Q: The target is the tRNA threonylcarbamoyladenosine biosynthesis protein TsaE: MLLGERLRPGDVVLLTGELGAGKTTFVRGVAQGTGSSAPVASPTFQLVRVYPGRVQLAHVDLYRIENTSELRELGLEELAEQGAVVVEWGDRLEVDGAARIEIDHLGGDRRLIRTTRDLDH

The starting minibinder is: RRRVELEIEVDFKGGIGSPAQEKAYAKIFAIMMEKMEEAAARLAARDDEDEEERAFLRVIPDDGGDIEIFEIDED

Modelled complex:
């Protein structure tokens, strides 16, 4: 299904939201959409996990990143050339054309997902 | 500045971290990307200075991970 598989190489998703709001569960859903059956877990300590699929999906977690040097060493631009990238705690990144997604609690089993994308002039 | 915004309220109606939730998120993400691209296309076709497109959805997954989508009209 083409609509359910809209991620393409070069796509970047910057994901944020309250701790425990379901960011990693959301990434599992995204990975399913790319055709991956790989186990998904937050790469908080490894910083990056890569999942094979119809398009490669790089799963990045910036929670532990404290400085620009560490961020630069991740090679996000190279990852985006190889496939799609989802960045947990990515709210501090500036990536042209990226989708910014925030997931928050609304109480109980309810969630609010807010997505923004800035377009170039 | 041109901006597209989409808000989705999801009510999972029970279940805890189940495979159905992951399946629902896969479908929600696909719809989200589709709606964001449609809104971006509408915005690119406009020639005005107030350059924002907003949409609101309510999504209700079932226990199998299929979703029902309600677009919310803001008058």
């Amino acid at each position: 299904m083409l609509l359910g598989e809209r991620l393409r190489p070069g796509d970047v998703v910057l994901l944020t939201g309250e701790l425990g709001a379901g960011k990693t569960t959301f990434v599992r859903g995204v990975a399913q959409g790319t055709g991956s059956s790989a186990p998904v877990a937050s790469p908080t300590f490894q910083l990056v996990r890569v999942y094979p699929g119809r398009v490669q999906l790089a799963h990045v977690d910036l929670y532990r990143i404290e400085n620009t040097s560490e961020l630069r060493e991740l090679g996000l631009e190279e990852l985006a050339e190889q496939g799609a990238v989802v960045v947990e705690w990515g709210d501090r990144l500036e990536v042209d054309g990226a989708a910014r997604i925030e997931i928050d609690h609304l109480g109980g089993d309810r969630r609010l997902i807010r997505t923004t994308r800035d377009l170039d002039h | 500045r041109r901006r597209v915004e989409l808000e989705i309220e999801v009510d999972f109606k029970g279940g805890i971290g189940s495979p159905a939730q992951e399946k629902a998120y896969a479908k929600i993400f696909a719809i989200m990307m589709e709606k964001m691209e449609e809104a971006a296309a509408r915005l690119a076709a406009r020639d005005d200075e107030d350059e924002e497109e907003r949409a609101f959805l309510r999504v209700i997954p079932d226990d199998g991970g299929d979703i029902e989508i309600f677009e919310i009209d803001e008058d």

A: All structures and binding effects here are computed rather than measured, so they may be mistaken.

Q: What comes of replacing phenylalanine 29 to tyrosine, methionine 32 to isoleucine and methionine 36 to leucine, in the binder's helix?

A: This is a better predicted binder and becomes the template. Tyr29 keeps the ring packing against the target's Leu7, Val13, Phe26 and Val30, while its hydroxyl adds a hydrogen bond to target Asp11. Ile32 and Leu36 pack less widely than the methionines, so the hydroxyl may explain the gain, though no replacement is isolated.

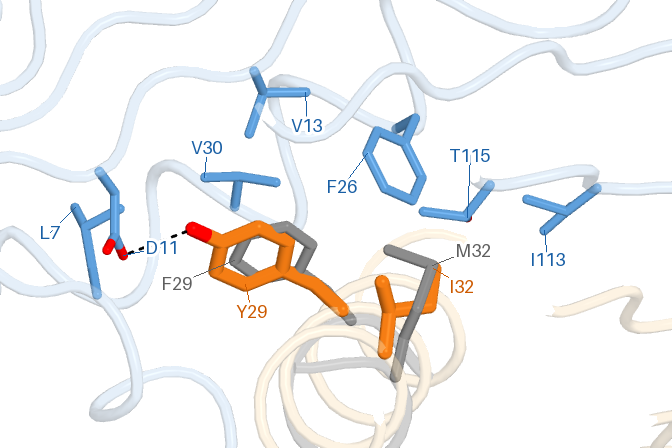
Phenylalanine 29 to tyrosine and methionine 32 to isoleucine, old side chains gray and new orange, with target Asp11, Phe26 and Thr115 in blue. Throughout, dashed lines are the polar contacts of just the one model drawn; the text counts only contacts that most of the models share.

Q: And arginine 3 to tyrosine, tyrosine 25 to threonine and tyrosine 29 to tryptophan?

A: The result is a far poorer predicted binder. Loop residue 3 loses its salt bridge to target Asp118, and the smaller residue 25 no longer reaches target Ile113. Trp29 adds packing on target Ile101 but gives up the hydrogen bond.

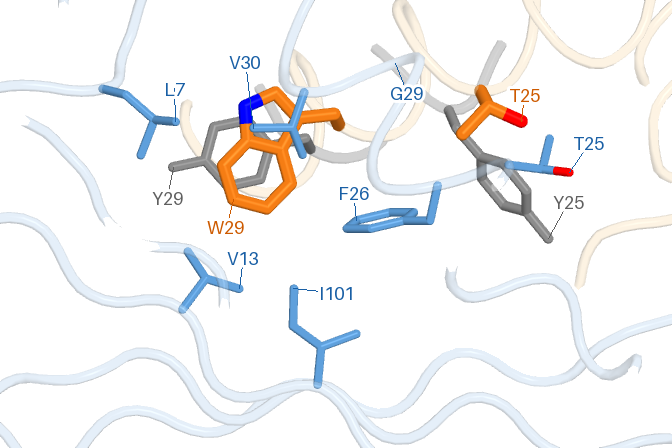
Tyrosine 29 to tryptophan and tyrosine 25 to threonine, by target Phe26 and Ile101.

Q: What about valine 4 to proline, glutamate 7 to threonine and serine 18 to glutamine?

A: They make a better predicted binder, the new template. Proline lacks a backbone NH, and this loop position trades pairing with target Arg117 for a hydrogen bond to Thr116. Strand residue 7 keeps the target's Leu112 but leaves Arg114. The longer Gln18 hydrogen-bonds from the helix to target Thr25, where serine had no steady contact.

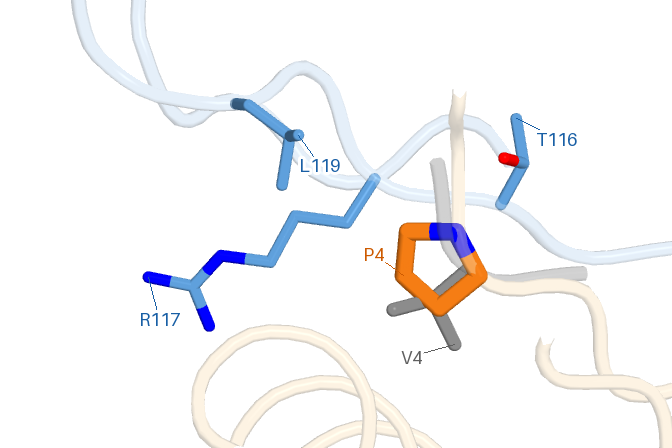
Valine 4 to proline, near target Thr116 and Arg117.

Q: How do glycine 14 to proline, glutamine 21 to arginine and alanine 30 to glycine fare?

A: A poorer predicted binder results. Without its methyl group, helix residue 30 hardly meets the target's Leu3 and Arg6. Arg21 gains a salt bridge to target Asp109 but nears the like-charged Arg111. Loop residue 14 stays marginal.

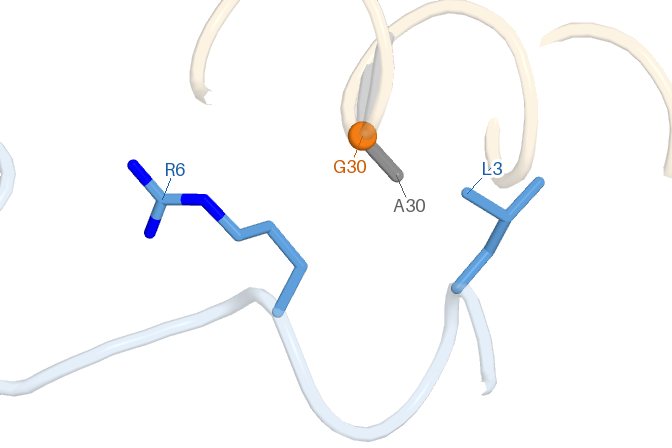
Alanine 30 to glycine, opposite target Leu3 and Arg6.

Q: Take aspartate 11 to methionine, glutamine 18 to valine and lysine 27 to histidine.

A: That gives a poorer predicted binder. Strand residue 11 mostly leaves target Arg110, Val18 cannot hydrogen-bond to target Thr25 as glutamine does, and His27 loses lysine's packing on target Leu3.

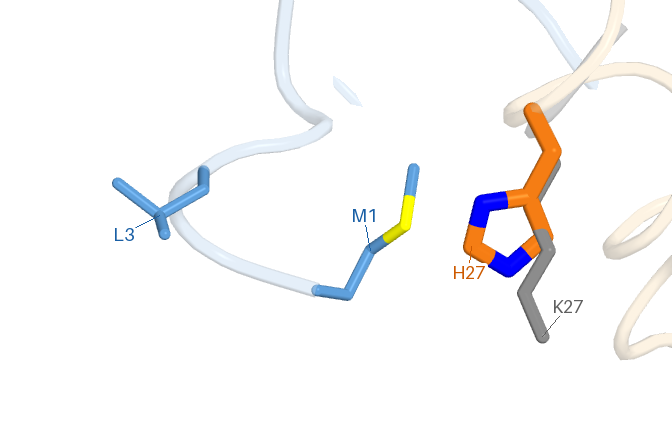
Lysine 27 to histidine, near target Met1 and Leu3.

Q: What follows from tyrosine 29 to methionine, leucine 36 to lysine and glutamate 37 to serine?

A: This variant is a much poorer predicted binder. Met29 keeps the hydrophobic contacts but has no hydroxyl for target Asp11. Lys36 shifts from the target's Thr115–Arg117 stretch to Ala98 and Ala99, and uncharged Ser37 loses the salt bridge to target Arg8.

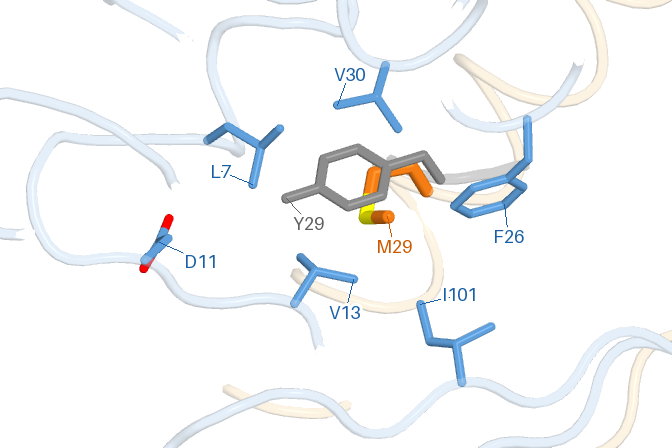
Tyrosine 29 to methionine, among target Leu7, Asp11 and Phe26.

Q: And arginine 1 to leucine, valine 10 to alanine and alanine 26 to aspartate?

A: Together they yield a far poorer predicted binder. Ala10 keeps its strand pairing but loses packing on target Ile113. Asp26 puts a charge against the target's Gly29 and Val30, probably an awkward fit. Neither residue at position 1 makes steady contact.

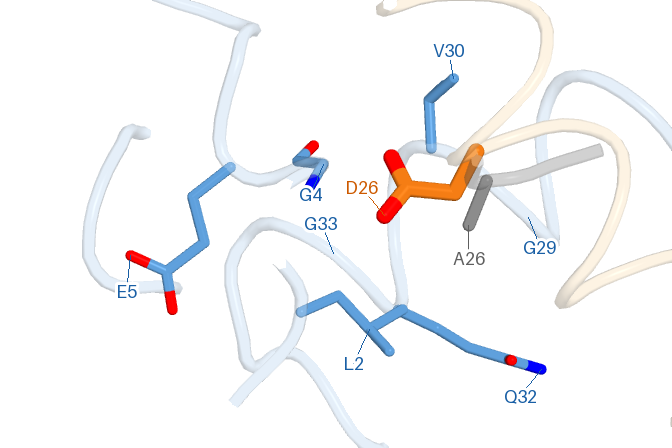
Alanine 26 to aspartate, facing target Gly29, Val30 and Gln32.

Q: What of glutamate 5 to arginine, glutamate 9 to phenylalanine and leucine 36 to phenylalanine?

A: The design is a poorer predicted binder. On the strand, Phe9 adds packing on target Leu112 but forfeits the salt bridge to Arg110, which may outweigh Phe36's new contact with target Ala99. Residue 5 remains peripheral.

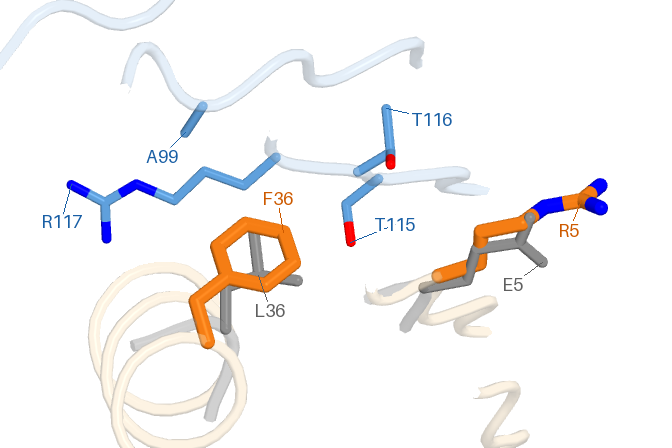
Leucine 36 to phenylalanine and glutamate 5 to arginine, along target Thr115 to Arg117.

Q: Consider alanine 26 to histidine, methionine 33 to aspartate and leucine 36 to tyrosine.

A: It is a poorer predicted binder, despite new polar contacts. Asp33 forms salt bridges with the target's Arg6, Arg8 and Arg117, Tyr36 hydrogen-bonds to target Thr115 and nearby backbone, and His26 keeps alanine's partners. However, methionine's packing on target Asp11 and Ala99 disappears, as does the binder's Tyr29 hydrogen bond.

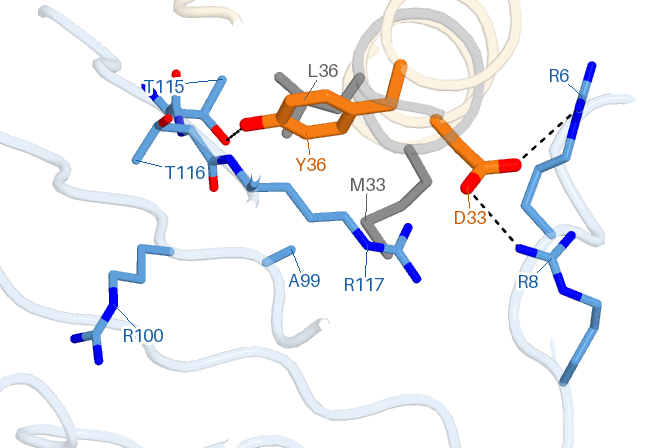
Leucine 36 to tyrosine and methionine 33 to aspartate, near target Arg6, Arg8 and Thr115.

Q: How about threonine 7 to glutamate, lysine 27 to valine and isoleucine 32 to leucine?

A: Out comes a much poorer predicted binder. Glu7 swaps packing on target Leu112 for a salt bridge to Arg114. In the helix, Val27 loses target Leu3 and Leu32 loses target Ile101, suggesting that reach and shape both matter.

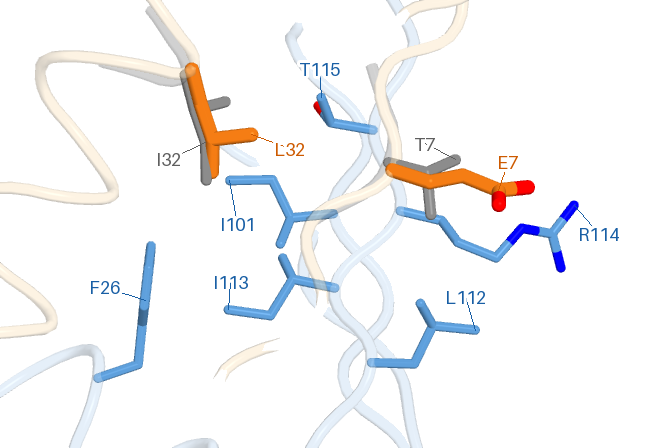
Isoleucine 32 to leucine and threonine 7 to glutamate, by target Ile101, Leu112 and Arg114.

Q: And valine 10 to lysine, phenylalanine 12 to lysine and glutamate 37 to glutamine?

A: This is a far poorer predicted binder, with no reliably placed complex. In the template, Val10 and Phe12 rest on the target's Ile113 and Arg111, where positive charges plausibly fit badly. Glutamine also lacks the charge that pairs with target Arg8.

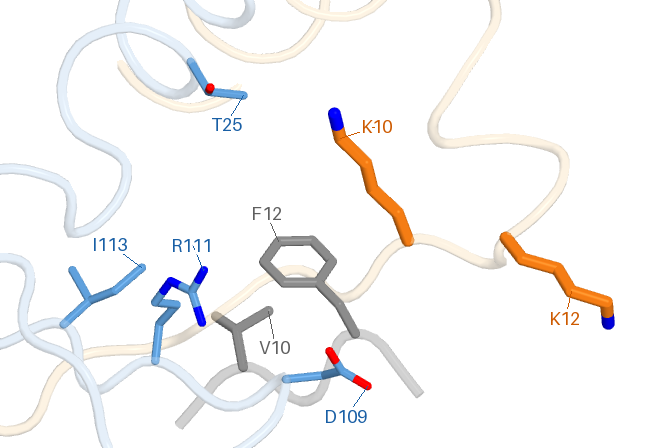
Valine 10 to lysine and phenylalanine 12 to lysine, overlaid on the template's pose by target Arg111 and Ile113.

Q: What happens with glutamate 5 to arginine, lysine 13 to arginine and glutamate 34 to alanine?

A: They produce a much poorer predicted binder. Helix residue 34 largely loses target Arg6, and binder Pro4 loses its hydrogen bond. Residues 5 and 13 only graze the target before and after, so the contacts hardly explain so large a drop.

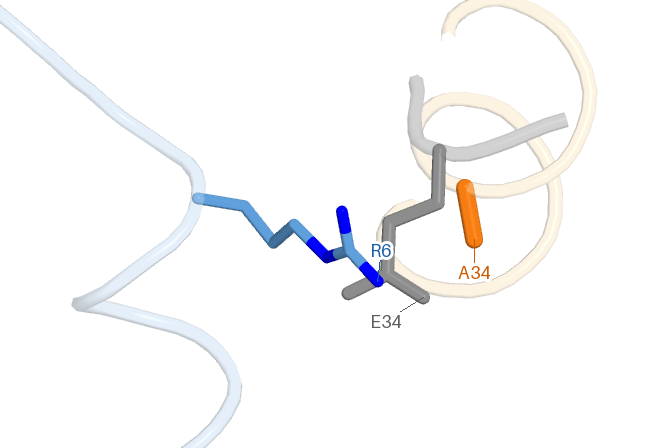
Glutamate 34 to alanine, beside target Arg6.

Q: Suppose glutamate 9 to glutamine, aspartate 11 to glutamate and glutamate 37 to aspartate.

A: That makes a poorer predicted binder. Neutral Gln9 still packs on target Leu106 but loses the Arg110 salt bridge, a possible cause. Glu11 keeps its contact with target Arg110, and Asp37 adds salt bridges to the target's Arg6 and Arg117.

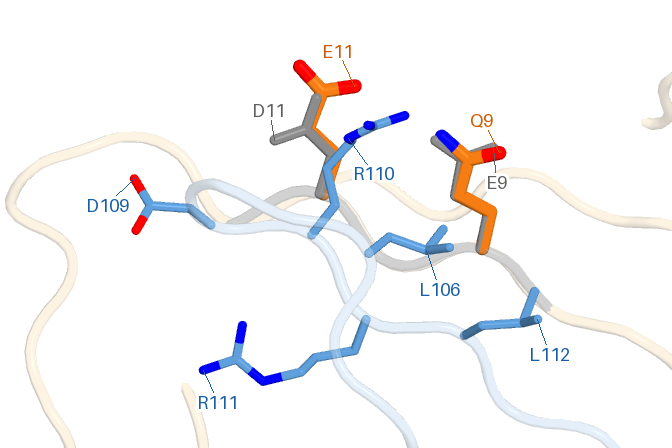
Glutamate 9 to glutamine and aspartate 11 to glutamate, around target Leu106 and Arg110.

Q: What about arginine 1 to threonine, alanine 30 to leucine and leucine 36 to phenylalanine?

A: The outcome is a poorer predicted binder. Thr1 gains a hydrogen bond to target Asp120, Leu30 additionally reaches target Met1, and Phe36 keeps leucine's partners. Binder Tyr29 loses its hydrogen bond, perhaps because the added bulk shifts the helix.

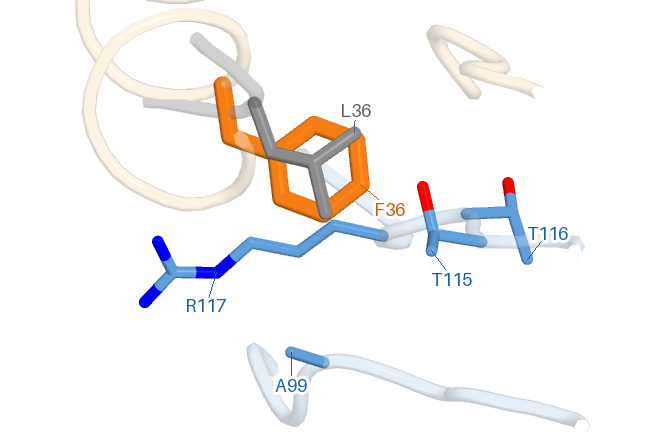
Leucine 36 to phenylalanine, against target Thr115 to Arg117.

Q: And proline 4 to valine, tyrosine 29 to phenylalanine and glutamate 37 to aspartate?

A: This round gives a poorer predicted binder. Val4 restores backbone pairing with target Arg117, and Asp37 trades target Arg8 for Arg6 and Arg117. Phe29 packs well but cannot hydrogen-bond to target Asp11, again pointing to the hydroxyl without isolating it.

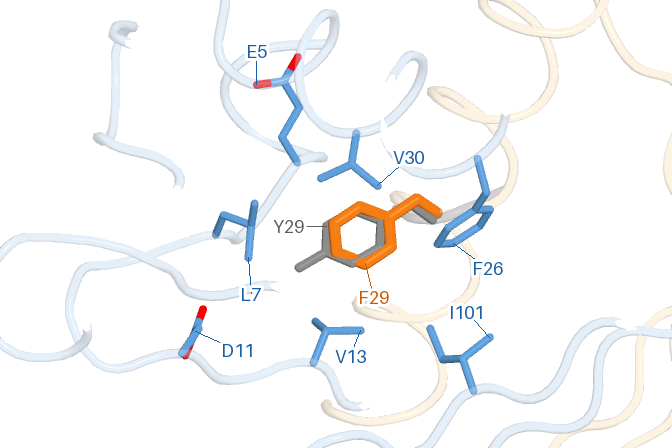
Tyrosine 29 to phenylalanine, near target Asp11, Phe26 and Ile101.

Q: How do arginine 1 to glutamate, glutamate 22 to proline and alanine 30 to glutamine turn out?

A: A far poorer predicted binder emerges. Pro22 loses the salt bridge to target Arg28 and may strain the binder's helix. Gln30 only brushes the target's Leu3 and Arg6, where alanine packs, and residue 1 still lacks a steady partner.

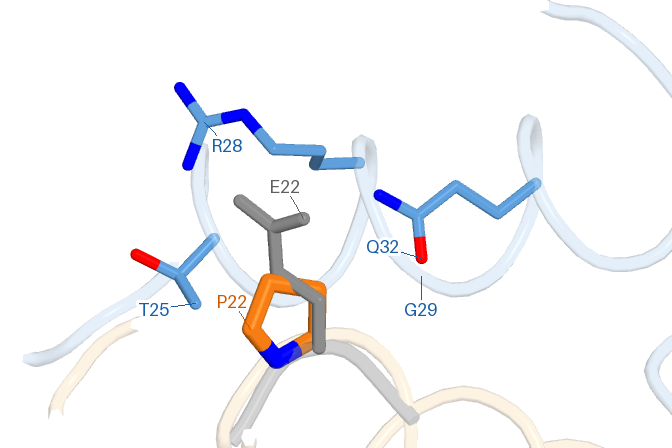
Glutamate 22 to proline, beside target Thr25 and Arg28.

Q: What comes of arginine 1 to glutamine, tyrosine 25 to lysine and leucine 36 to lysine?

A: It is a much poorer predicted binder, and its placement is too uncertain to read contacts. Charged lysines probably substitute badly for the template's Tyr25, on the target's Thr25 and Phe26, and Leu36, beside the positive target Arg117.

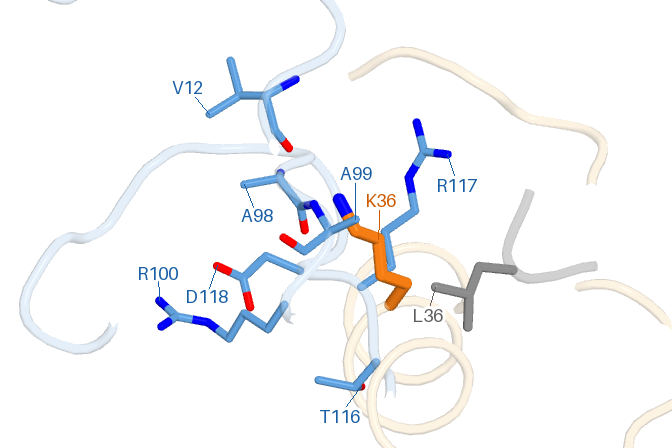
Leucine 36 to lysine, overlaid on the template's pose near target Ala99 and Arg117.

Q: Which design comes out best?

A: The template from round three, which carries the replacements of rounds one and three, is the best predicted binder: RRRPELTIEVDFKGGIGQPAQEKAYAKIYAIIMEKLEEAAARLAARDDEDEEERAFLRVIPDDGGDIEIFEIDED

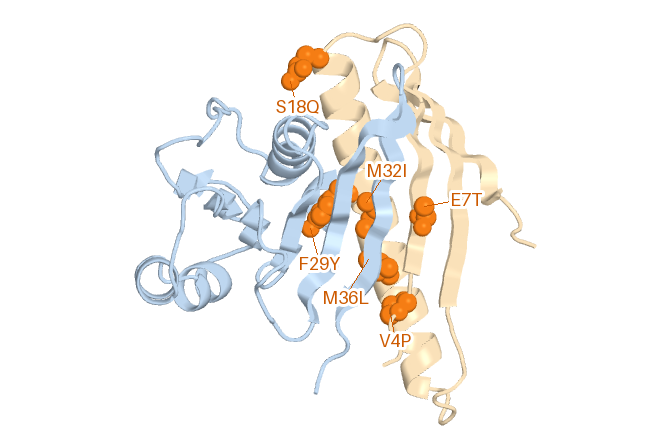
The final complex, target pale blue and binder pale orange, with side chains changed from the start as orange spheres.

Q: What does this target want from a binder?

A: The predictions favor a strand, binder residues 6 to 12, paired with the backbone of target residues 109 to 115, with hydrophobic Val10 and Phe12. Alongside it, they favor a helix with aromatic Tyr25, hydrophobic Ile32, Met33 and Leu36, small alanines at 26 and 30, and Tyr29, whose ring meets a hydrophobic patch while its hydroxyl reaches target Asp11.

Around that core, they favor binder Glu9, Glu22, Glu34 and Glu37 facing the target's Arg110, Arg28, Arg6 and Arg8, with binder Arg3 near target Asp118, Gln18 reaching target Thr25 and Lys27 lying on target Leu3.

Since replacements always come in groups, each preference is an inference. The predictions disfavor designs with charges at the packed positions 10, 12, 25, 26, 33 and 36, proline at 22 or larger residues at 30, and extra salt bridges do not make up for lost packing.